# Designing a minibinder against a Bacillaceae response regulator

The starting design was a 91-residue helical minibinder that sat against one helix and several neighbouring loops of its target, a response regulator from Bacillaceae.

Target sequence: MGKKMMYIVDDQMGIRFLLKEIILDAGYEVKEFENGQDMLKECETGQPAFVFVDYNMPFMNGRQVAEELEKRFGEETGVCIMSGFTIQETDLKETPSNVKKFLEKPFDVAEIKSLLKQHVSQDVQ

Starting design: PSKKKLKKMEKLVKEGLELYEEIVEDAEGKDKEILGMIFKNLKRQSKEFKPDHVLENIVFEFELAIQAGVLSEKLEKKAKKSIKEIKELLQ

The binder's second and third helices made hydrogen bonds around target Asp11 and covered the nearby Met13, Gly14, Ile15 and Phe17. The third helix also reached target Phe85 and Thr86, where the fourth helix joined it. All structures and binding changes described here were computed, and none was measured.

Each candidate was built on the template, meaning the best design up to that point.

## 1. I38F, E56R and L64F

Binder Ile38 grazed target Met13, Gly14 and Phe17, and binder Leu64 lay against target Gly14 and Ile15. Binder Glu56 hydrogen-bonded to target Asn56, Thr86 and the Phe85–Thr86 backbone.

With these substitutions, affinity was predicted to fall sharply, and the template was kept. No reliable binding pose emerged. Arginine cannot accept hydrogen bonds as glutamate does, which offers one possible cause.

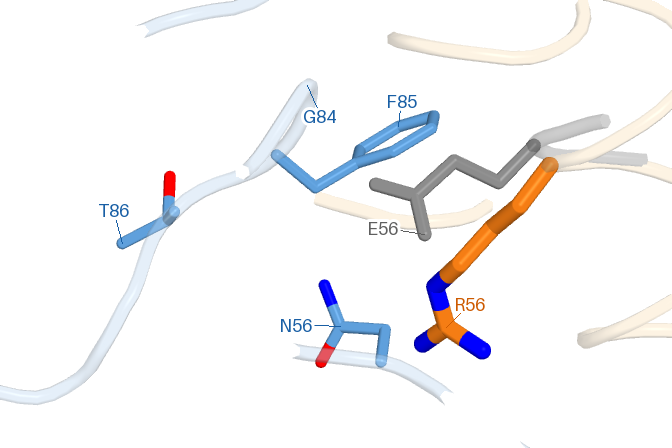
E56R beside target Asn56, Gly84, Phe85 and Thr86, with the old side chain gray, the new one orange and target residues blue. Each close-up shows one of several predicted models, with close polar atoms joined by dashes; the description keeps to bonds found in a majority of the models.

## 2. I34F, M37Y and I86W

Binder Ile34 rested on target Phe17. Binder Met37 brushed target Met13 and Phe17, and binder Ile86 brushed target Phe85.

The predicted interface was far worse than the template's, and the candidate was dropped. Its placement was uncertain, perhaps because three new aromatic rings crowded the binding face.

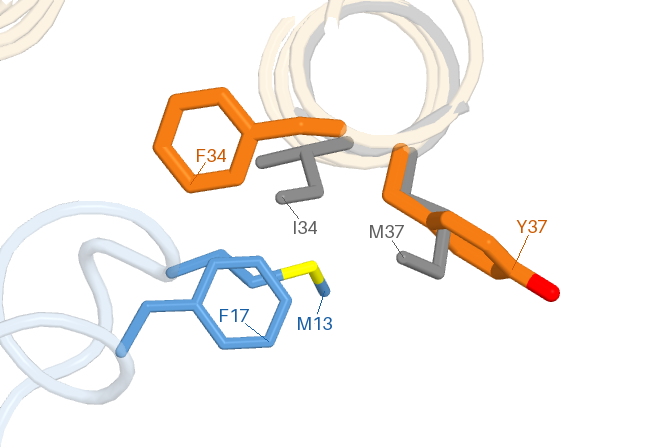
M37Y and I34F, overlaid on the template's pose, near target Met13 and Phe17.

## 3. I38Q, E63I and K87L

Binder Ile38 lightly touched the target helix, binder Glu63 just reached target Pro106, and binder Lys87 lay against target Phe85.

The computed effect on binding was strongly unfavorable, so the template stood. No dependable pose was found. A polar glutamine may have suited the nonpolar patch around target Met13 poorly, though it was not tested alone.

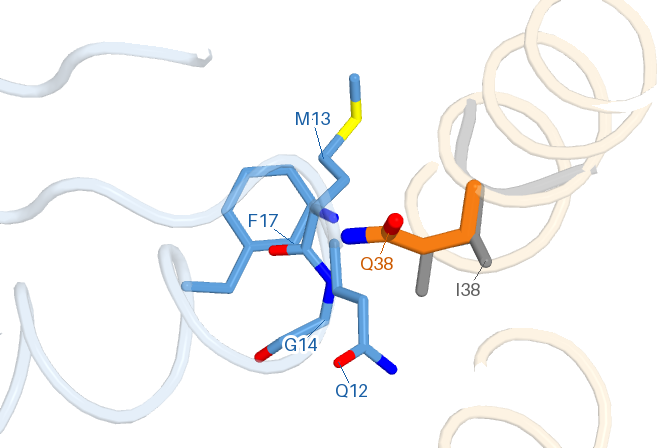
I38Q, overlaid on the template's pose, near target Gln12, Met13, Gly14 and Phe17.

## 4. E25K, F60I and Q67E

Binder Phe60 contacted target Gln12, Lys105 and Pro106. Binder Glu25 and Gln67 had no lasting contact with the target.

Affinity was predicted to rise with these substitutions, and the candidate became the template. Binder Ile60 kept target Gln12 and Lys105 and exchanged Pro106 for Ile15. Binder Leu64 picked up target Pro106, and binder Ile38 settled onto target Met13. The smaller, branched isoleucine probably let the surfaces fit more closely. Binder Lys25 and Glu67 stayed out of contact but may have contributed indirectly.

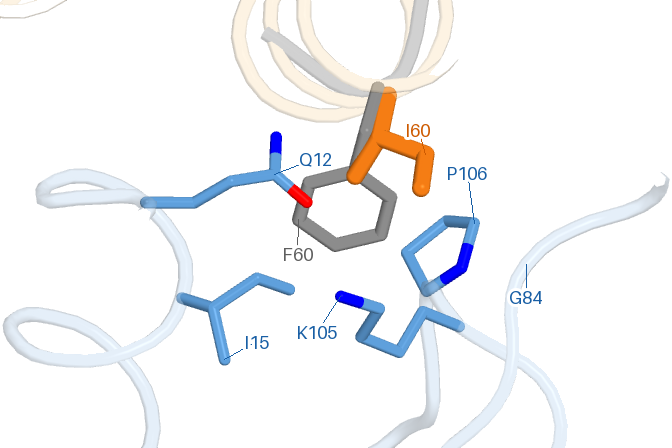
F60I among target Gln12, Ile15, Gly84, Lys105 and Pro106.

## 5. I34W and F49V

Binder Ile34 touched target Phe17, while Phe49, in a binder loop, covered target Pro58.

The modelled interface was much poorer than the template's, and neither substitution was kept. The binder had no well-defined position. Aromatic rings stack well on proline, so valine may have given up a useful contact, or tryptophan may have been too large.

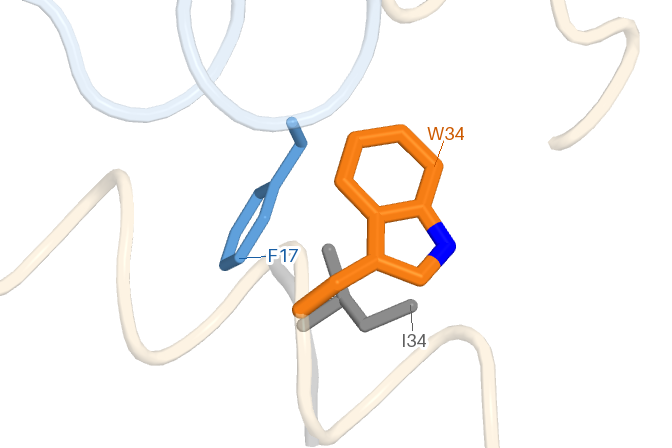
I34W, overlaid on the template's pose, beside target Phe17.

## 6. V59L and E61D

On the binder's third helix, Val59 leaned on target Phe85 and Glu61 hydrogen-bonded to the backbone of target Gly14.

The predicted effect on binding was unfavorable, and the template stayed. Binder Leu59 still met target Phe85, but binder Asp61 bonded to target Gln12 instead of Gly14. Binder Glu56 traded a backbone bond at target Thr86 for one at Gly84, and binder Ile38 lost target Met13. Aspartate was probably too short to reach the start of the target helix, where backbone amides suit a carboxylate.

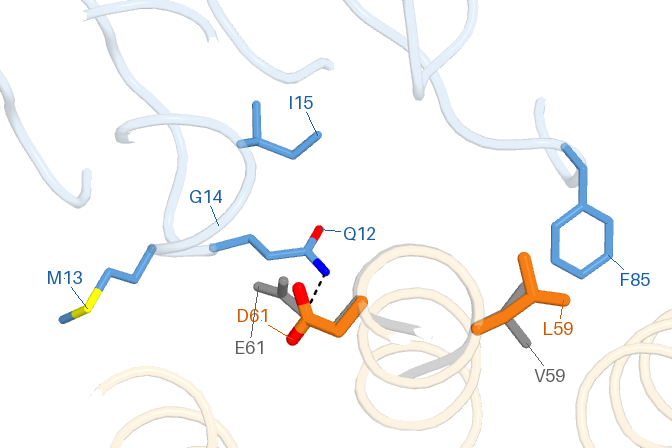
E61D and V59L with target Gln12, Met13, Gly14, Ile15 and Phe85.

## 7. M37F and H53T

Binder Met37 lay on target Met13 and Phe17. Binder His53 hydrogen-bonded to target Asp11 and the Asn56 backbone, and touched target Pro58.

A binder carrying this pair was expected to lose much of its affinity, and it was set aside. It could not be placed reliably. Threonine was likely too short to bridge the histidine's partners.

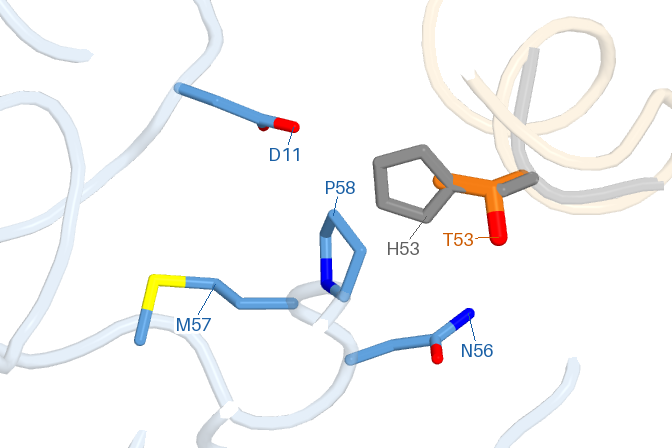
H53T, overlaid on the template's pose, near target Asp11, Asn56, Met57 and Pro58.

## 8. E56T, L64W and I86S

Binder Glu56 bonded to target Asn56 and the Phe85–Thr86 loop, which binder Ile86 only grazed. Binder Leu64 contacted target Gly14, Ile15 and Pro106.

The interface was predicted to be far worse than that of the template, which was retained. No clear pose resulted. Threonine may have fallen short of the loop, and tryptophan may have overfilled the leucine's space.

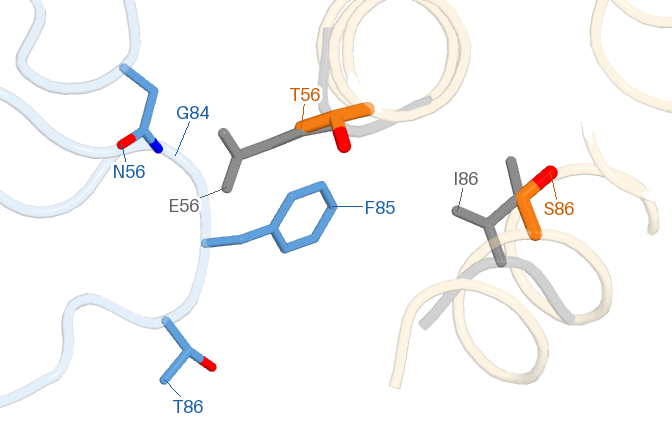
E56T and I86S near target Asn56, Gly84, Phe85 and Thr86.

## 9. Q45R and N57Y

Binder Gln45 hydrogen-bonded to the backbone of target Asp11. Binder Asn57 bonded to that residue's side chain and, through its own backbone, to target Gln12.

The modelled effect on binding was very unfavorable, and the pair was discarded. The binding arrangement was unresolved. Larger side chains plausibly disrupted the close polar network around target Asp11.

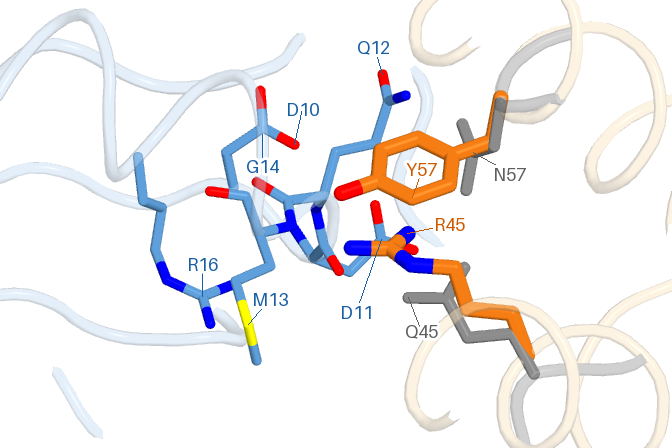
N57Y and Q45R, overlaid on the template's pose, around target Asp11, Gln12 and Met13.

## 10. F49L, N57L and I60L

Binder Phe49 covered target Pro58, binder Asn57 bonded to target Asp11 and Gln12, and binder Ile60 contacted target Gln12, Ile15 and Lys105.

With three leucines in their place, predicted affinity dropped steeply, leaving the template unchanged. No trustworthy pose remained. Leucine's side chain cannot hydrogen-bond to target Asp11, which may explain part of the loss.

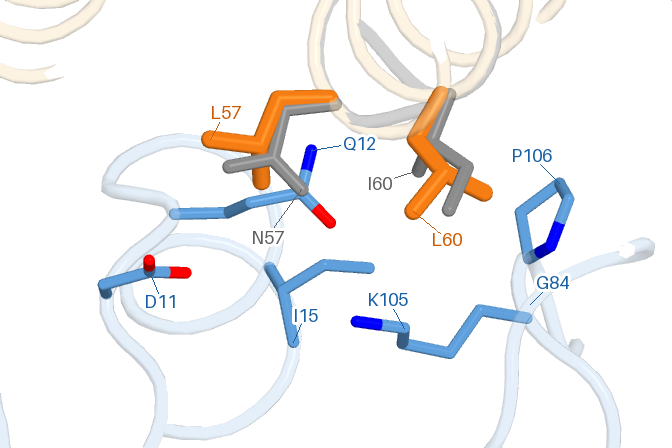
I60L and N57L, overlaid on the template's pose, near target Asp11, Gln12, Ile15 and Lys105.

## 11. I38V and R44G

On the binder's second helix, Ile38 contacted target Met13, Gly14 and Phe17, and Arg44 formed a salt bridge with target Glu34.

The computed interface was worse than the template's, so neither substitution went forward. Binder Val38 reached only target Met13, and the salt bridge vanished, although binder Asn41 gained a bond to the target's Met13 backbone. Either loss could have mattered, as could glycine's tendency to weaken helices.

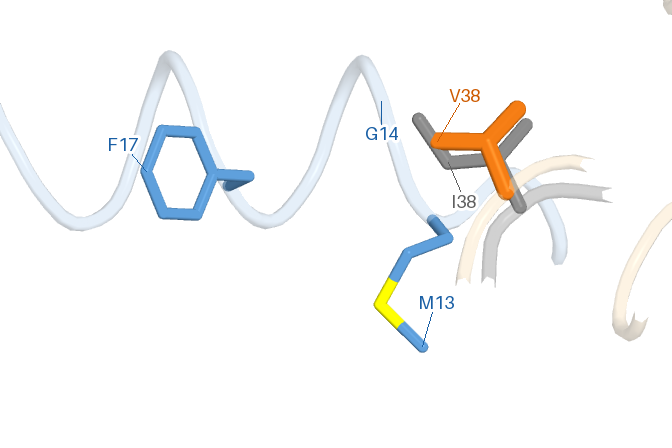
I38V beside target Met13, Gly14 and Phe17.

## 12. R44T, H53F and E61Q

Binder Arg44 paired with target Glu34, binder His53 bridged target Asp11 and Asn56, and binder Glu61 bonded to the target's Gly14 backbone.

The predicted effect on binding was severely unfavorable, and the template held. The complex took no definite arrangement. Losing two charges and the histidine's hydrogen-bonding nitrogens probably weakened several polar anchors at once.

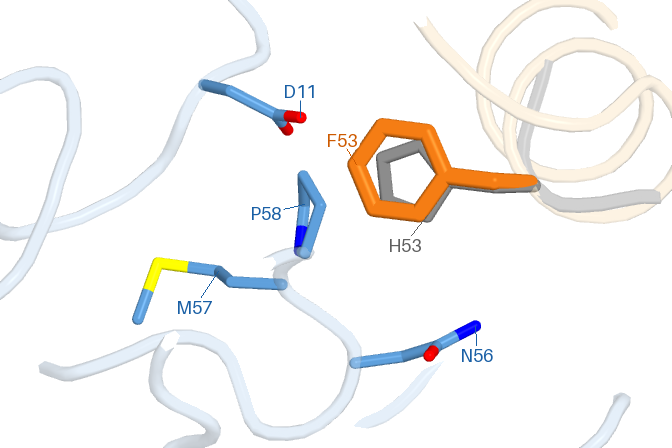
H53F, overlaid on the template's pose, near target Asp11, Asn56, Met57 and Pro58.

## 13. E56R and E61L

Both binder glutamates bonded to target backbone, Glu56 at Phe85 and Thr86, and Glu61 at Gly14.

With both replaced, affinity was expected to fall a long way, and the candidate was abandoned. No convincing pose appeared. Neither new side chain can accept a hydrogen bond from a backbone amide, so both anchors were presumably lost.

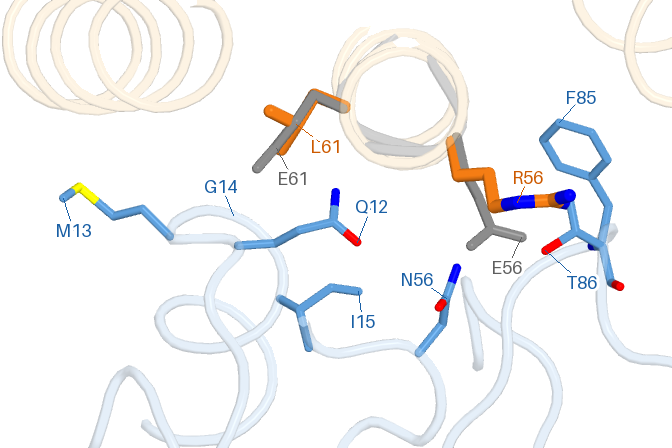
E56R and E61L, overlaid on the template's pose, near target Gly14, Asn56, Phe85 and Thr86.

## 14. Q45S and Q91V

Binder Gln45 bonded to the backbone of target Asp11. Gln91, the binder's C-terminal residue, made no persistent contact.

The predicted interface was better than the template's, and this candidate replaced it. Binder Ser45 hardly reached target Asp11, but binder Val91 now rested on target Phe85. New hydrogen bonds joined binder Asn41 to the target's Met13 backbone and binder Glu61 to target Gln12. These bonds and the added nonpolar cover may have outweighed the lost bond, though neither substitution was isolated.

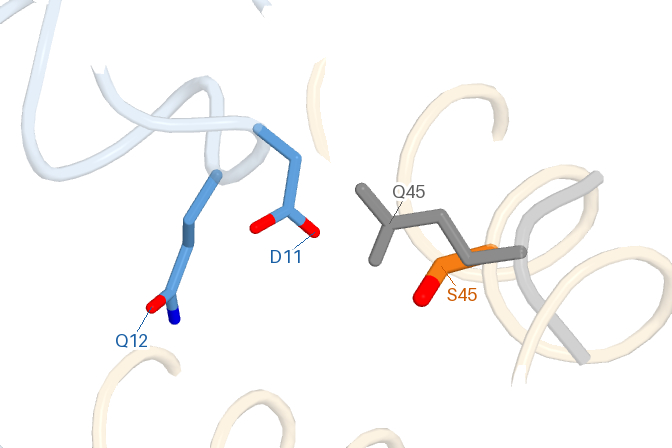
Q45S beside target Asp11 and Gln12.

## 15. I38F, N41S and V59P

Binder Ile38 touched target Met13 and Gly14, binder Asn41 bonded to the target backbone at Asp11 and Met13, and binder Val59 met target Phe85.

The computed effect on binding was highly unfavorable, and none was adopted. The binder's placement was unclear. Proline probably distorted the third helix, and serine may not have spanned the asparagine's bonds.

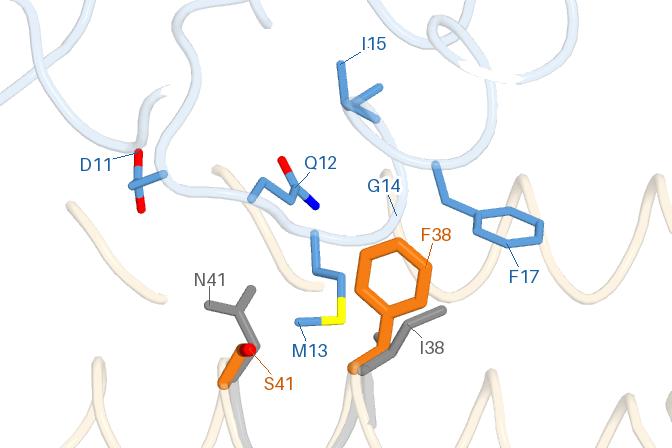
N41S and I38F, overlaid on the template's pose, near target Asp11, Met13, Gly14 and Phe17.

## 16. I38W, N57D and E63D

Binder Ile38 lay on target Met13 and Gly14, binder Asn57 bonded to target Asp11 and Gln12, and binder Glu63 contacted target Pro106.

With this set, modelled affinity fell greatly, and the template remained. Binder Trp38 added target Phe17, and binder Asp63 kept target Pro106. Binder Asp57 still held target Gln12 but put a negative charge beside target Asp11. Binder His53 lost its bond to that aspartate, and binder Glu61 its bond to target Gly14. Charge repulsion seemed the likeliest cause.

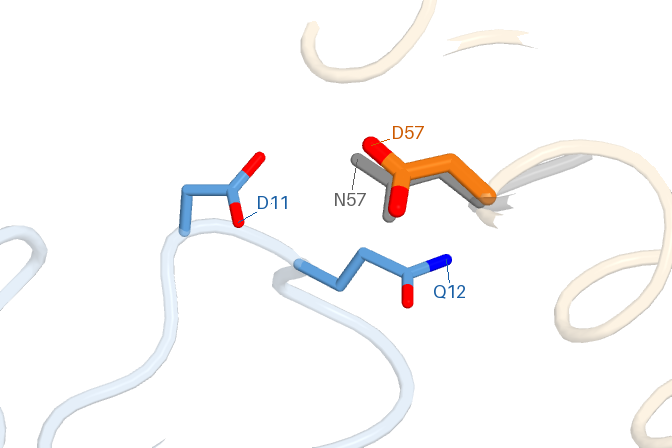
N57D beside target Asp11 and Gln12.

## 17. I38Y and N57S

Binder Ile38 again started against target Met13 and Gly14, and binder Asn57 against target Asp11 and Gln12.

The interface was predicted to be far poorer than the template's, and the pair was not kept. No pose could be assigned with confidence. Serine may have been too short to bond to target Asp11, although the tyrosine could also have been responsible.

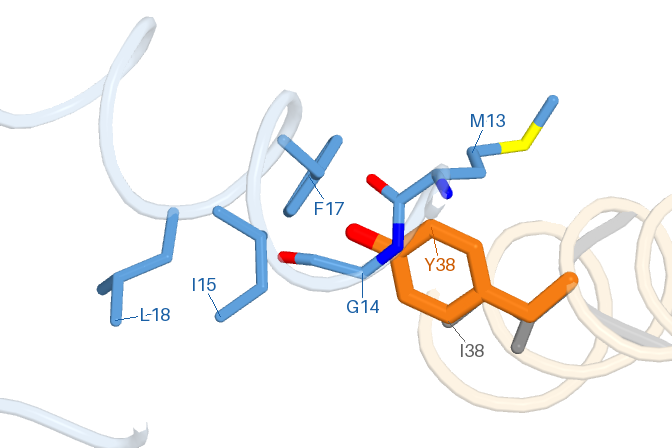
I38Y, overlaid on the template's pose, near target Met13, Gly14, Ile15, Phe17 and Leu18.

## 18. E56Y, I60Q and E63F

Binder Glu56 gripped the target's Gly84–Thr86 loop, binder Ile60 sat among target Gln12, Ile15 and Lys105, and binder Glu63 touched target Pro106.

The expected effect on binding was strongly unfavorable, so the template was unchanged. The pose was indeterminate. Tyrosine probably could not reproduce the carboxylate's bonds, and glutamine may have fitted poorly against target Ile15.

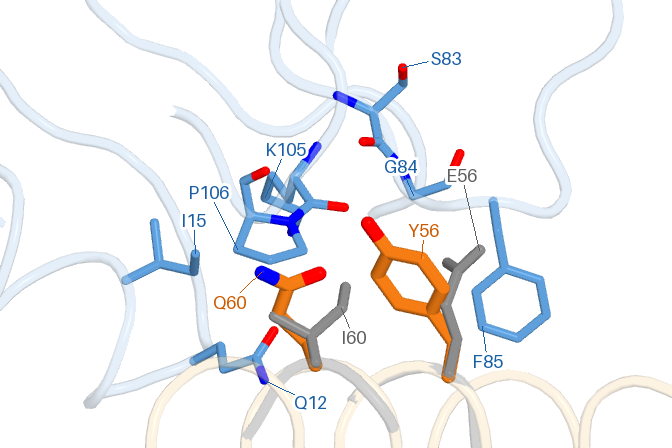
E56Y and I60Q, overlaid on the template's pose, near target Gln12, Ile15, Gly84, Phe85 and Lys105.

## 19. G16A, M37K and S45N

Gly16, in the binder's first helix, had no stable target contact. Binder Met37 lay on target Met13, and binder Ser45 only skimmed target Asp11.

With these substitutions, affinity was predicted to rise, and all three were carried forward. Binder Asn45 hydrogen-bonded to both the side chain and backbone of target Asp11, a plausible source of the gain. Binder Lys37 kept the contact with target Met13. Binder Ala16 remained off the interface but may have steadied its helix.

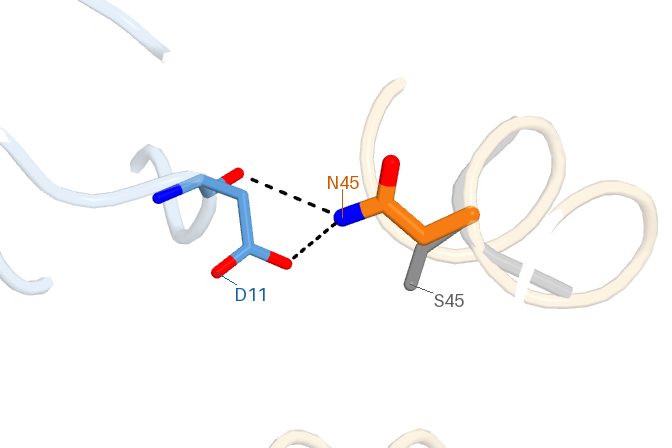
S45N beside target Asp11.

## The final design and what the predictions favor

Candidate 19 was the best overall, with a confidently modelled interface and far better predicted binding than the start. It carried G16A, E25K, M37K, Q45N, F60I, Q67E and Q91V.

Final design: PSKKKLKKMEKLVKEALELYEEIVKDAEGKDKEILGKIFKNLKRNSKEFKPDHVLENIVIEFELAIEAGVLSEKLEKKAKKSIKEIKELLV

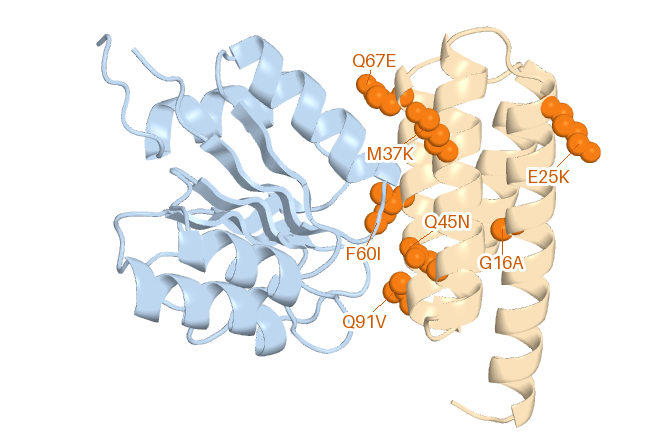
The final complex, with the target pale blue, the binder pale orange and side chains that differ from the start as orange spheres.

The predictions favor uncharged hydrogen-bond donors around target Asp11, supplied by binder Asn41, Asn45, His53 and Asn57. They also favor long carboxylates reaching target backbone: binder Glu56 at the Phe85–Thr86 loop and binder Glu61 at Gly14. Binder Arg44 adds a salt bridge to target Glu34.

Around these polar anchors, they favor mostly aliphatic packing. Binder Ile34, Ile38, Ile60 and Leu64 cover the target helix, with the last two extending to target Lys105 and Pro106. Binder Val59, Lys87, Leu90 and Val91 surround target Phe85, and the ring of binder Phe49 covers target Pro58.

The predictions argue against a negative charge beside target Asp11, replacing either anchoring glutamate, adding large aromatics against the target helix, and putting proline or glycine into the contacting helices. Because every candidate combined substitutions, each of these preferences remains an inference.